The binder covers a surface of the target, a DinB-like domain-containing protein, where neighbouring helices expose nonpolar side chains among lysines, next to a short, positively charged loop. All structures and outcomes described here come from computation rather than measurement.

Target sequence: MKISRPTAAEYDVNSYQNRYIQAVTGDDALKTLSENILIVDNFFKNIPEEKLHFRYAEGKWTPLEMLGHIIDTEKILLYRALSVARGEKQSLLGFEEDDYVKATNFDKKSLRSLLLQFKAQRKSTVLFFKSLGKRELGRMGKANQLPTNARVLAWFIAGHELHHLNILKERYL

Starting minibinder: SYYDDEDDANDPSLAGLTPAQKIAKHQREDPIDVLETLLFILKVNNPLEDGKFSPEITAILKQTIAAIKKLKQ

In silico complex, binder last:
Amino acid sequence: MKISRPTAAEYDVNSYQNRYIQAVTGDDALKTLSENILIVDNFFKNIPEEKLHFRYAEGKWTPLEMLGHIIDTEKILLYRALSVARGEKQSLLGFEEDDYVKATNFDKKSLRSLLLQFKAQRKSTVLFFKSLGKRELGRMGKANQLPTNARVLAWFIAGHELHHLNILKERYL
Amino acid sequence: SYYDDEDDANDPSLAGLTPAQKIAKHQREDPIDVLETLLFILKVNNPLEDGKFSPEITAILKQTIAAIKKLKQ
Repeated sequence: MKISRPTAAEYDVNSYQNRYIQAVTGDDALKTLSENILIVDNFFKNIPEEKLHFRYAEGKWTPLEMLGHIIDTEKILLYRALSVARGEKQSLLGFEEDDYVKATNFDKKSLRSLLLQFKAQRKSTVLFFKSLGKRELGRMGKANQLPTNARVLAWFIAGHELHHLNILKERYL
Repeated sequence: SYYDDEDDANDPSLAGLTPAQKIAKHQREDPIDVLETLLFILKVNNPLEDGKFSPEITAILKQTIAAIKKLKQ
């Protein structure tokens, strides 16, 4: 089943979510999520070794930290997608992304190890979304006090990493 | 570096390998991982009809599987 682009009834188009959703140019999030596996893998593998630890300004993440953030964010967004698809009515918590990056040392991990985790995780994410029926996909819930559903979150995961790849292209490469 | 990883210290499949031997092992495994990922992408994006992929997709899957088998030999 195709995971078509969310409508204005499914999320607040004036929220921060829209920036990520609009970063996706395709019309099926399931296709984008699966094809992005090798796009992300290839992108990071082609970052020059001397730039993997580069910060373009004080306080900005390195490419390794950014990949770690992409991995962490997908775990959280997938949890939200699962919870809302299963009928959770409570607003799911936000998270402080800088605190998560600071709590670990992604910059000391190998690129290979992080990409293996990313690829394994994304395969699981794709199979989860593929398993959803139309009703589960569209079931409304809340995360960080904003309306959402599993469809919106699939598009958010796909667009979030594309947004970060664009930052890497513009500021690091 | 791509192959420098503190997690490698805890991997029993790497026990007793020199740094060069660890790199060589990873270099053999990385193309297999990419090809297996391609199989996944093709399978999830192409619907089965009567329990079968299209002839075009079947041919690509067979070529990819053969490449994986050759790399594992």

The binder's first helix lays Thr37, Phe40 and Ile41 against the target's helices, while its acidic N-terminal loop runs past target Ser110 and Arg112.

## Step 1: Position 2

What happens when Tyr2Phe removes a hydroxyl from the binder's loop?

Result: Predicted binding is about the same, and the edit is dropped. Tyr2 rests against target Lys45, Leu111 and Arg112 and shares a backbone hydrogen bond with Arg112, whereas phenylalanine makes no lasting contact. The contacts do not explain why this costs so little.

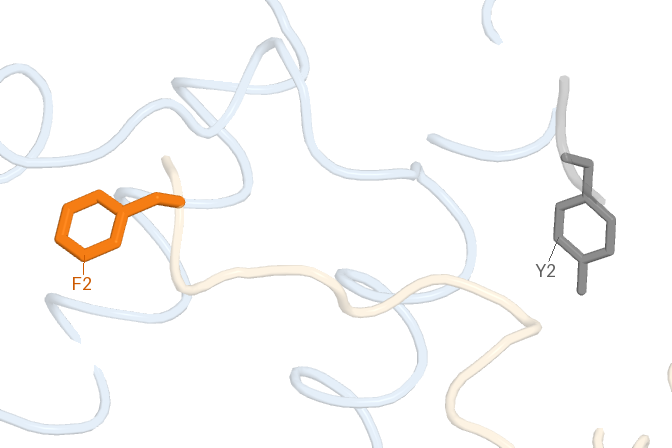
Tyr2Phe, with the old binder overlaid on the new pose, the old side chain gray and the new orange; target residues, blue in close-ups, are too distant to appear. These views use one predicted model apiece and draw its polar contacts as dashes; the text counts only contacts that most of the models share.

## Step 2: Position 33

How does Asp33Asn, which removes a charge from the binder's first helix, fare?

Result: The design is predicted to bind more tightly and becomes the best design so far. A salt bridge to target Lys119 gives way to a hydrogen bond, and Asn33 also sits against target Leu116. A neutral amide may better suit this border between charged and nonpolar surface. Elsewhere, binder Asp7 gains a salt bridge to target Lys109.

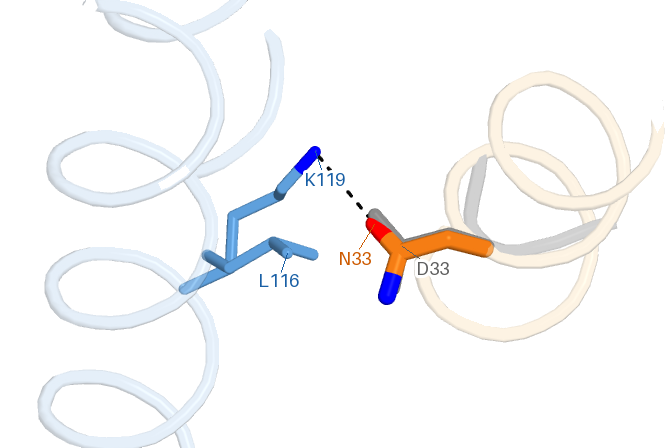
Asp33Asn with target Leu116 and Lys119.

## Step 3: Position 26

What does His26Phe, a change of ring in the same helix, do?

Result: The modelled interface improves, and the edit is carried forward with Asn33. Histidine both touches and hydrogen-bonds to target Arg112; phenylalanine keeps only the packing. Its larger, less polar ring plausibly offers the arginine a better face to lie against. Binder Ser1 also gains a backbone hydrogen bond with target Leu111.

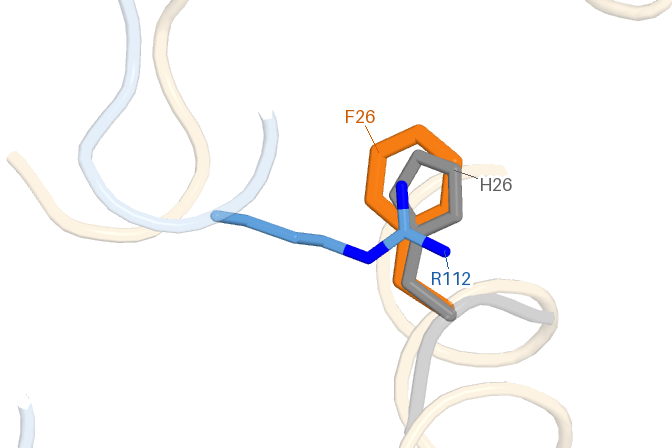
His26Phe with target Arg112.

## Step 4: Position 7

What follows when Asp7Asn neutralizes an acid in the binder's loop?

Result: The edit is predicted to be harmless but brings no gain, so Asp7 stays. Its salt bridge to target Lys109 dwindles to a glancing contact with asparagine. That charge pair seems dispensable, perhaps because binder Glu6 pairs with the same lysine.

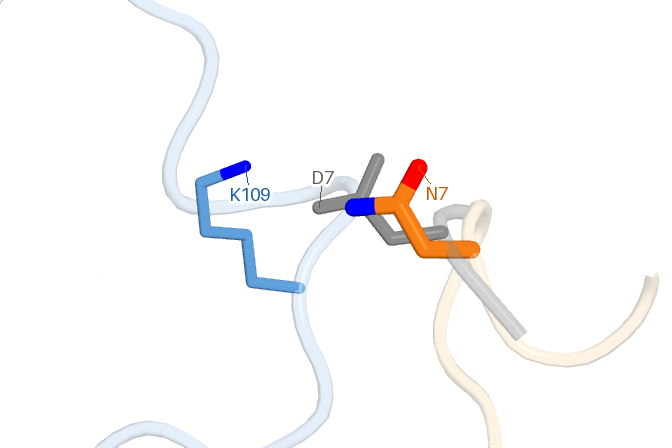
Asp7Asn with target Lys109.

## Step 5: Position 2

How does Tyr2Phe fare with Asn33 and Phe26 in place?

Result: This time the design is predicted to bind more weakly, and Tyr2 is retained. Phenylalanine keeps the contacts with target Leu111 and Arg112 but leaves Lys45. Binder Asp4 and Glu6 also lose backbone hydrogen bonds with target Ser110 and Lys108, respectively. The hydroxyl's value apparently depends on the rest of the design.

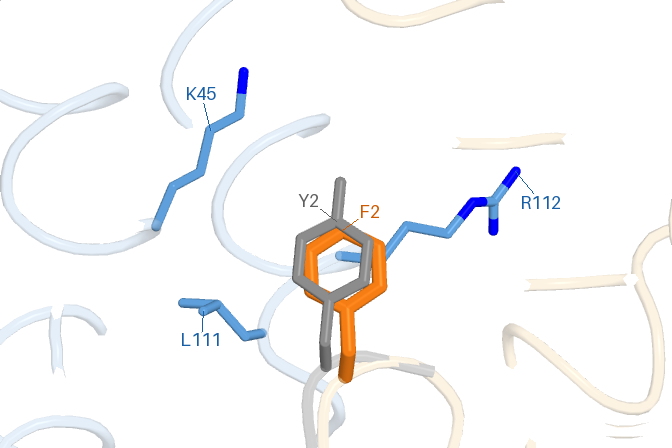
Tyr2Phe with target Lys45, Leu111 and Arg112.

## Step 6: Position 3

What if Tyr3Gln replaces the loop's next ring with a flexible amide?

Result: The modelled interface deteriorates, and the edit is set aside. Tyr3 lies against target Arg112, while glutamine only grazes target His53 and Ser110. Binder Tyr2 also loses its packing against target Lys45 and Leu111, suggesting that Tyr3 helps seat its neighbour.

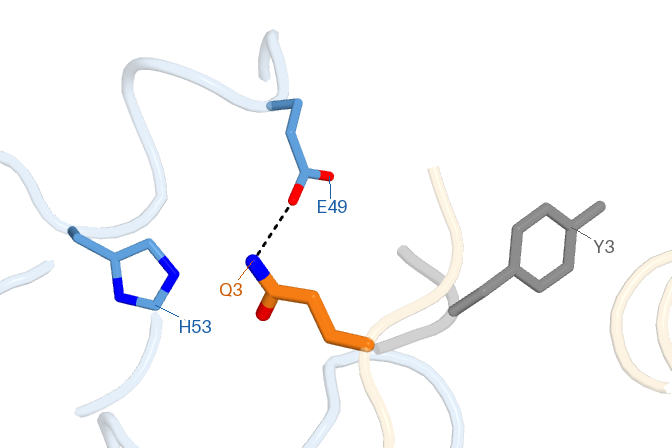
Tyr3Gln with target Glu49 and His53, the old binder overlaid on the new pose.

## Step 7: Position 3

And what about a smaller ring there, with Tyr3His?

Result: The edit is predicted to destabilize the complex, so Tyr3 remains. Histidine gives up the packing against target Arg112 and merely brushes Ser110. Both replacements are smaller than tyrosine, so this contact may need a large aromatic face.

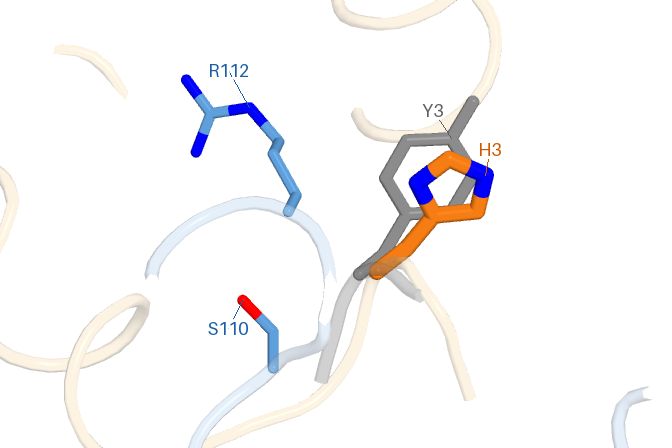
Tyr3His with target Ser110 and Arg112.

## Step 8: Position 41

What comes of Ile41Tyr, which puts a ring on the binder's first helix?

Result: The design is predicted to bind far more weakly and is discarded. Ile41 nestles among target Ser34, Glu35, Ile37 and Leu38. Tyrosine adds a hydrogen bond to Glu35 but loses both nonpolar partners, and the binder shifts on the target. The ring is probably too bulky for this site.

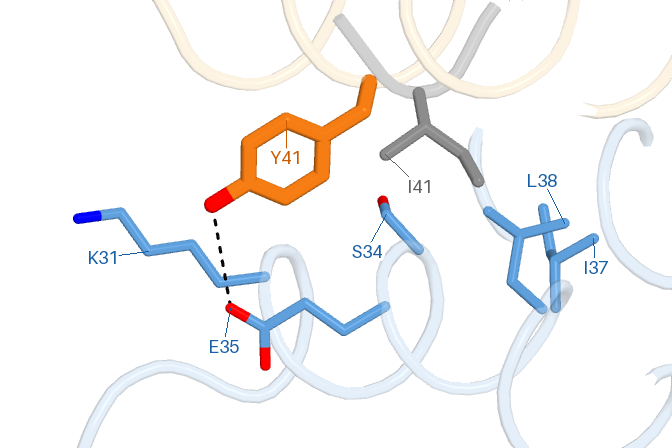
Ile41Tyr with target Lys31, Ser34, Glu35, Ile37 and Leu38.

## Step 9: Position 26

How does an acid do at this helix position, with Phe26Asp?

Result: The modelled interface deteriorates sharply, and Phe26 stays. The ring lies against target Arg112, which aspartate scarcely reaches despite its opposite charge. With binder Glu29 and Asp30 already pairing with that arginine, packing is likely worth more here than another acid.

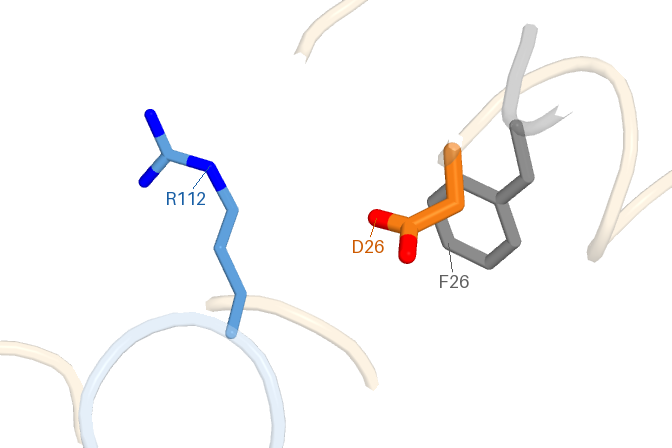
Phe26Asp with target Arg112, the old binder overlaid on the new pose.

## Step 10: Position 34

What is the effect of adding a charge to the helix with Val34Glu?

Result: The modelled interface is about as good as before, and the best design so far is unchanged. Valine only skims target Leu38, Asp41, Lys45 and Lys119, and glutamate only skims target Asn42. Neither engages firmly, which may explain the tolerance.

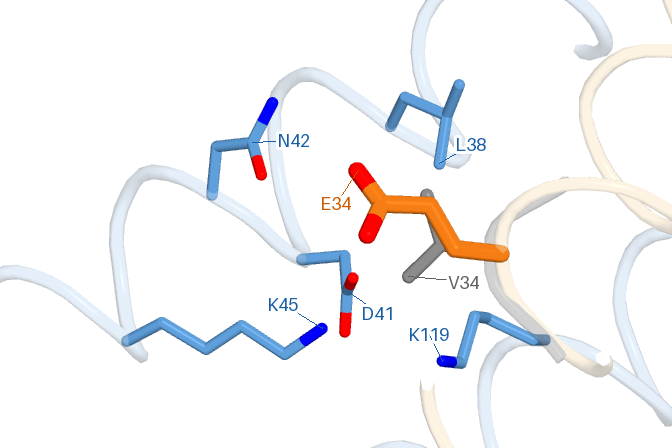
Val34Glu with target Leu38, Asp41, Asn42, Lys45 and Lys119.

## Step 11: Position 7

What happens when Asp7Glu lengthens this loop acid?

Result: The edit is predicted to be harmful and is not kept. The salt bridge to target Lys109 is exchanged for a hydrogen bond to target Ser113, and binder Asp4 and Glu6 lose their backbone bonds to the target. Since the similarly sized asparagine is tolerated in place of Asp7, length seems to matter more than charge.

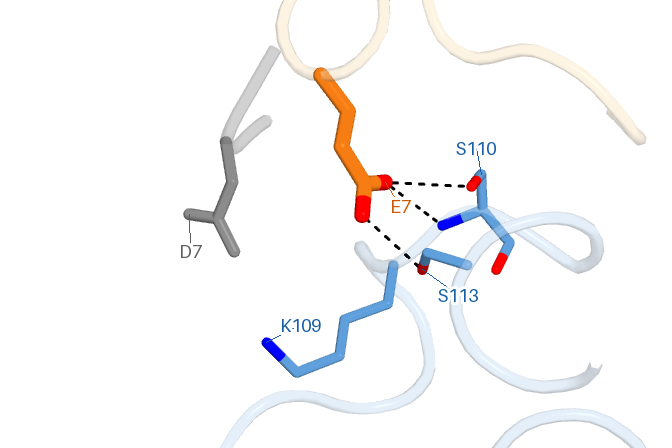
Asp7Glu with target Lys109, Ser110 and Ser113.

## Step 12: Position 36

How does the design respond to Glu36Gln, which turns a helix acid into an amide?

Result: It is predicted to bind more weakly, so Glu36 stays. Both side chains make only slight contact with target Lys123, so the contacts leave this unexplained. Lost long-range attraction to the lysine is one possibility.

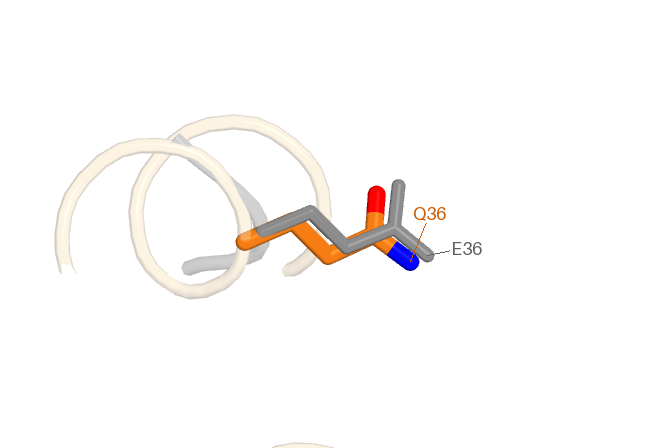
Glu36Gln, with no target residue near enough to be drawn.

## Step 13: Position 33

What if Asn33Leu makes this helix position nonpolar?

Result: The edit is predicted to destabilize the complex greatly and is dropped. Leucine cannot make asparagine's hydrogen bond to target Lys119, and it hardly meets target Leu116. Taken with the starting aspartate, this suggests a preference for a polar but uncharged side chain.

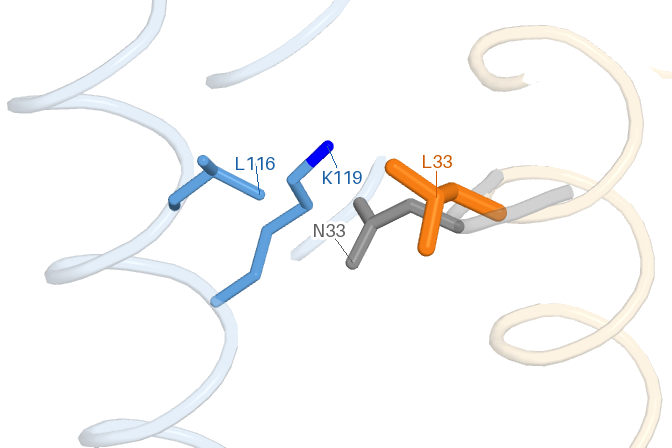
Asn33Leu with target Leu116 and Lys119.

## Step 14: Position 38

What does Leu38Met, an unbranched substitute in the binder's helix, do?

Result: The modelled interface deteriorates, and the leucine is kept. Either side chain touches the target's own Leu38, so the local contact offers no explanation. Farther away, binder Asp5 and Glu6 lose hydrogen bonds to the target's loop backbone, which may contribute.

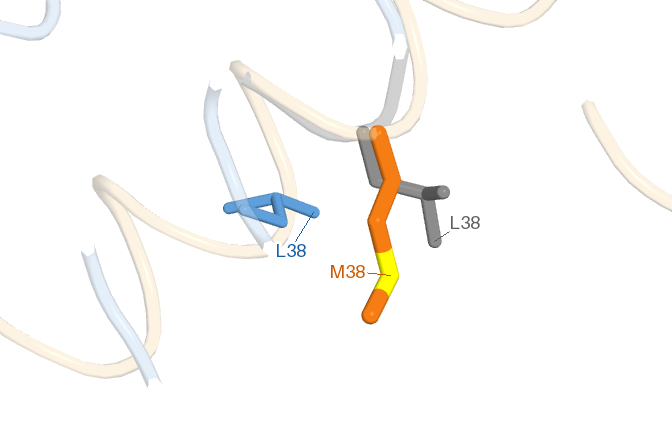
Binder Leu38Met with target Leu38.

## Step 15: Position 6

What follows when Glu6Arg reverses a charge in the binder's loop?

Result: The design is predicted to bind much more weakly, and Glu6 remains. Glutamate forms a salt bridge with target Lys109, leans on target Lys108 and bonds to its backbone. Arginine makes only a hydrogen bond to that backbone, and the binder changes position. Repulsion from the two lysines is a likely cause.

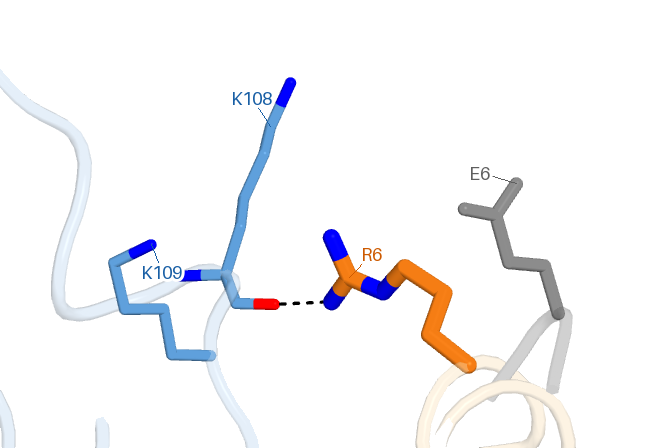
Glu6Arg with target Lys108 and Lys109, the old binder overlaid on the new pose.

## The final design

The best design overall carries His26Phe + Asp33Asn and is predicted, with a confidently modelled interface, to bind far more tightly than the start.

Final sequence: SYYDDEDDANDPSLAGLTPAQKIAKFQREDPINVLETLLFILKVNNPLEDGKFSPEITAILKQTIAAIKKLKQ

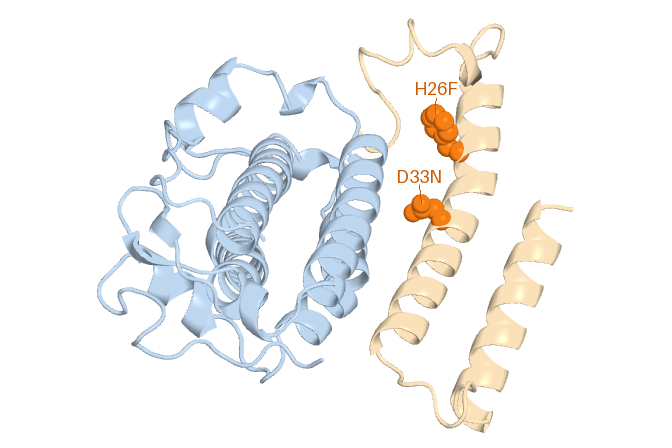
The final complex, with the target pale blue, the binder pale orange and the side chains of Phe26 and Asn33 as orange spheres.

## What does this target want from a binder?

The predictions favor surrounding target Arg112 with large aromatic rings (binder Tyr2, Tyr3 and Phe26), alongside salt bridges from binder Glu29 and Asp30. Beside target Lys108 and Lys109, they favor a loop held by backbone hydrogen bonds, with an acid at binder position 6 and a short side chain at 7.

Along the binder's helix, they favor a neutral amide at 33, glutamate at 36, and branched nonpolar residues at 38 and 41. Binder Thr37, Phe40 and Asn45 also carry the modelled interface, though no edit tests them.

The edits to avoid most, by prediction, are arginine at 6, aspartate at 26, leucine at 33 and tyrosine at 41.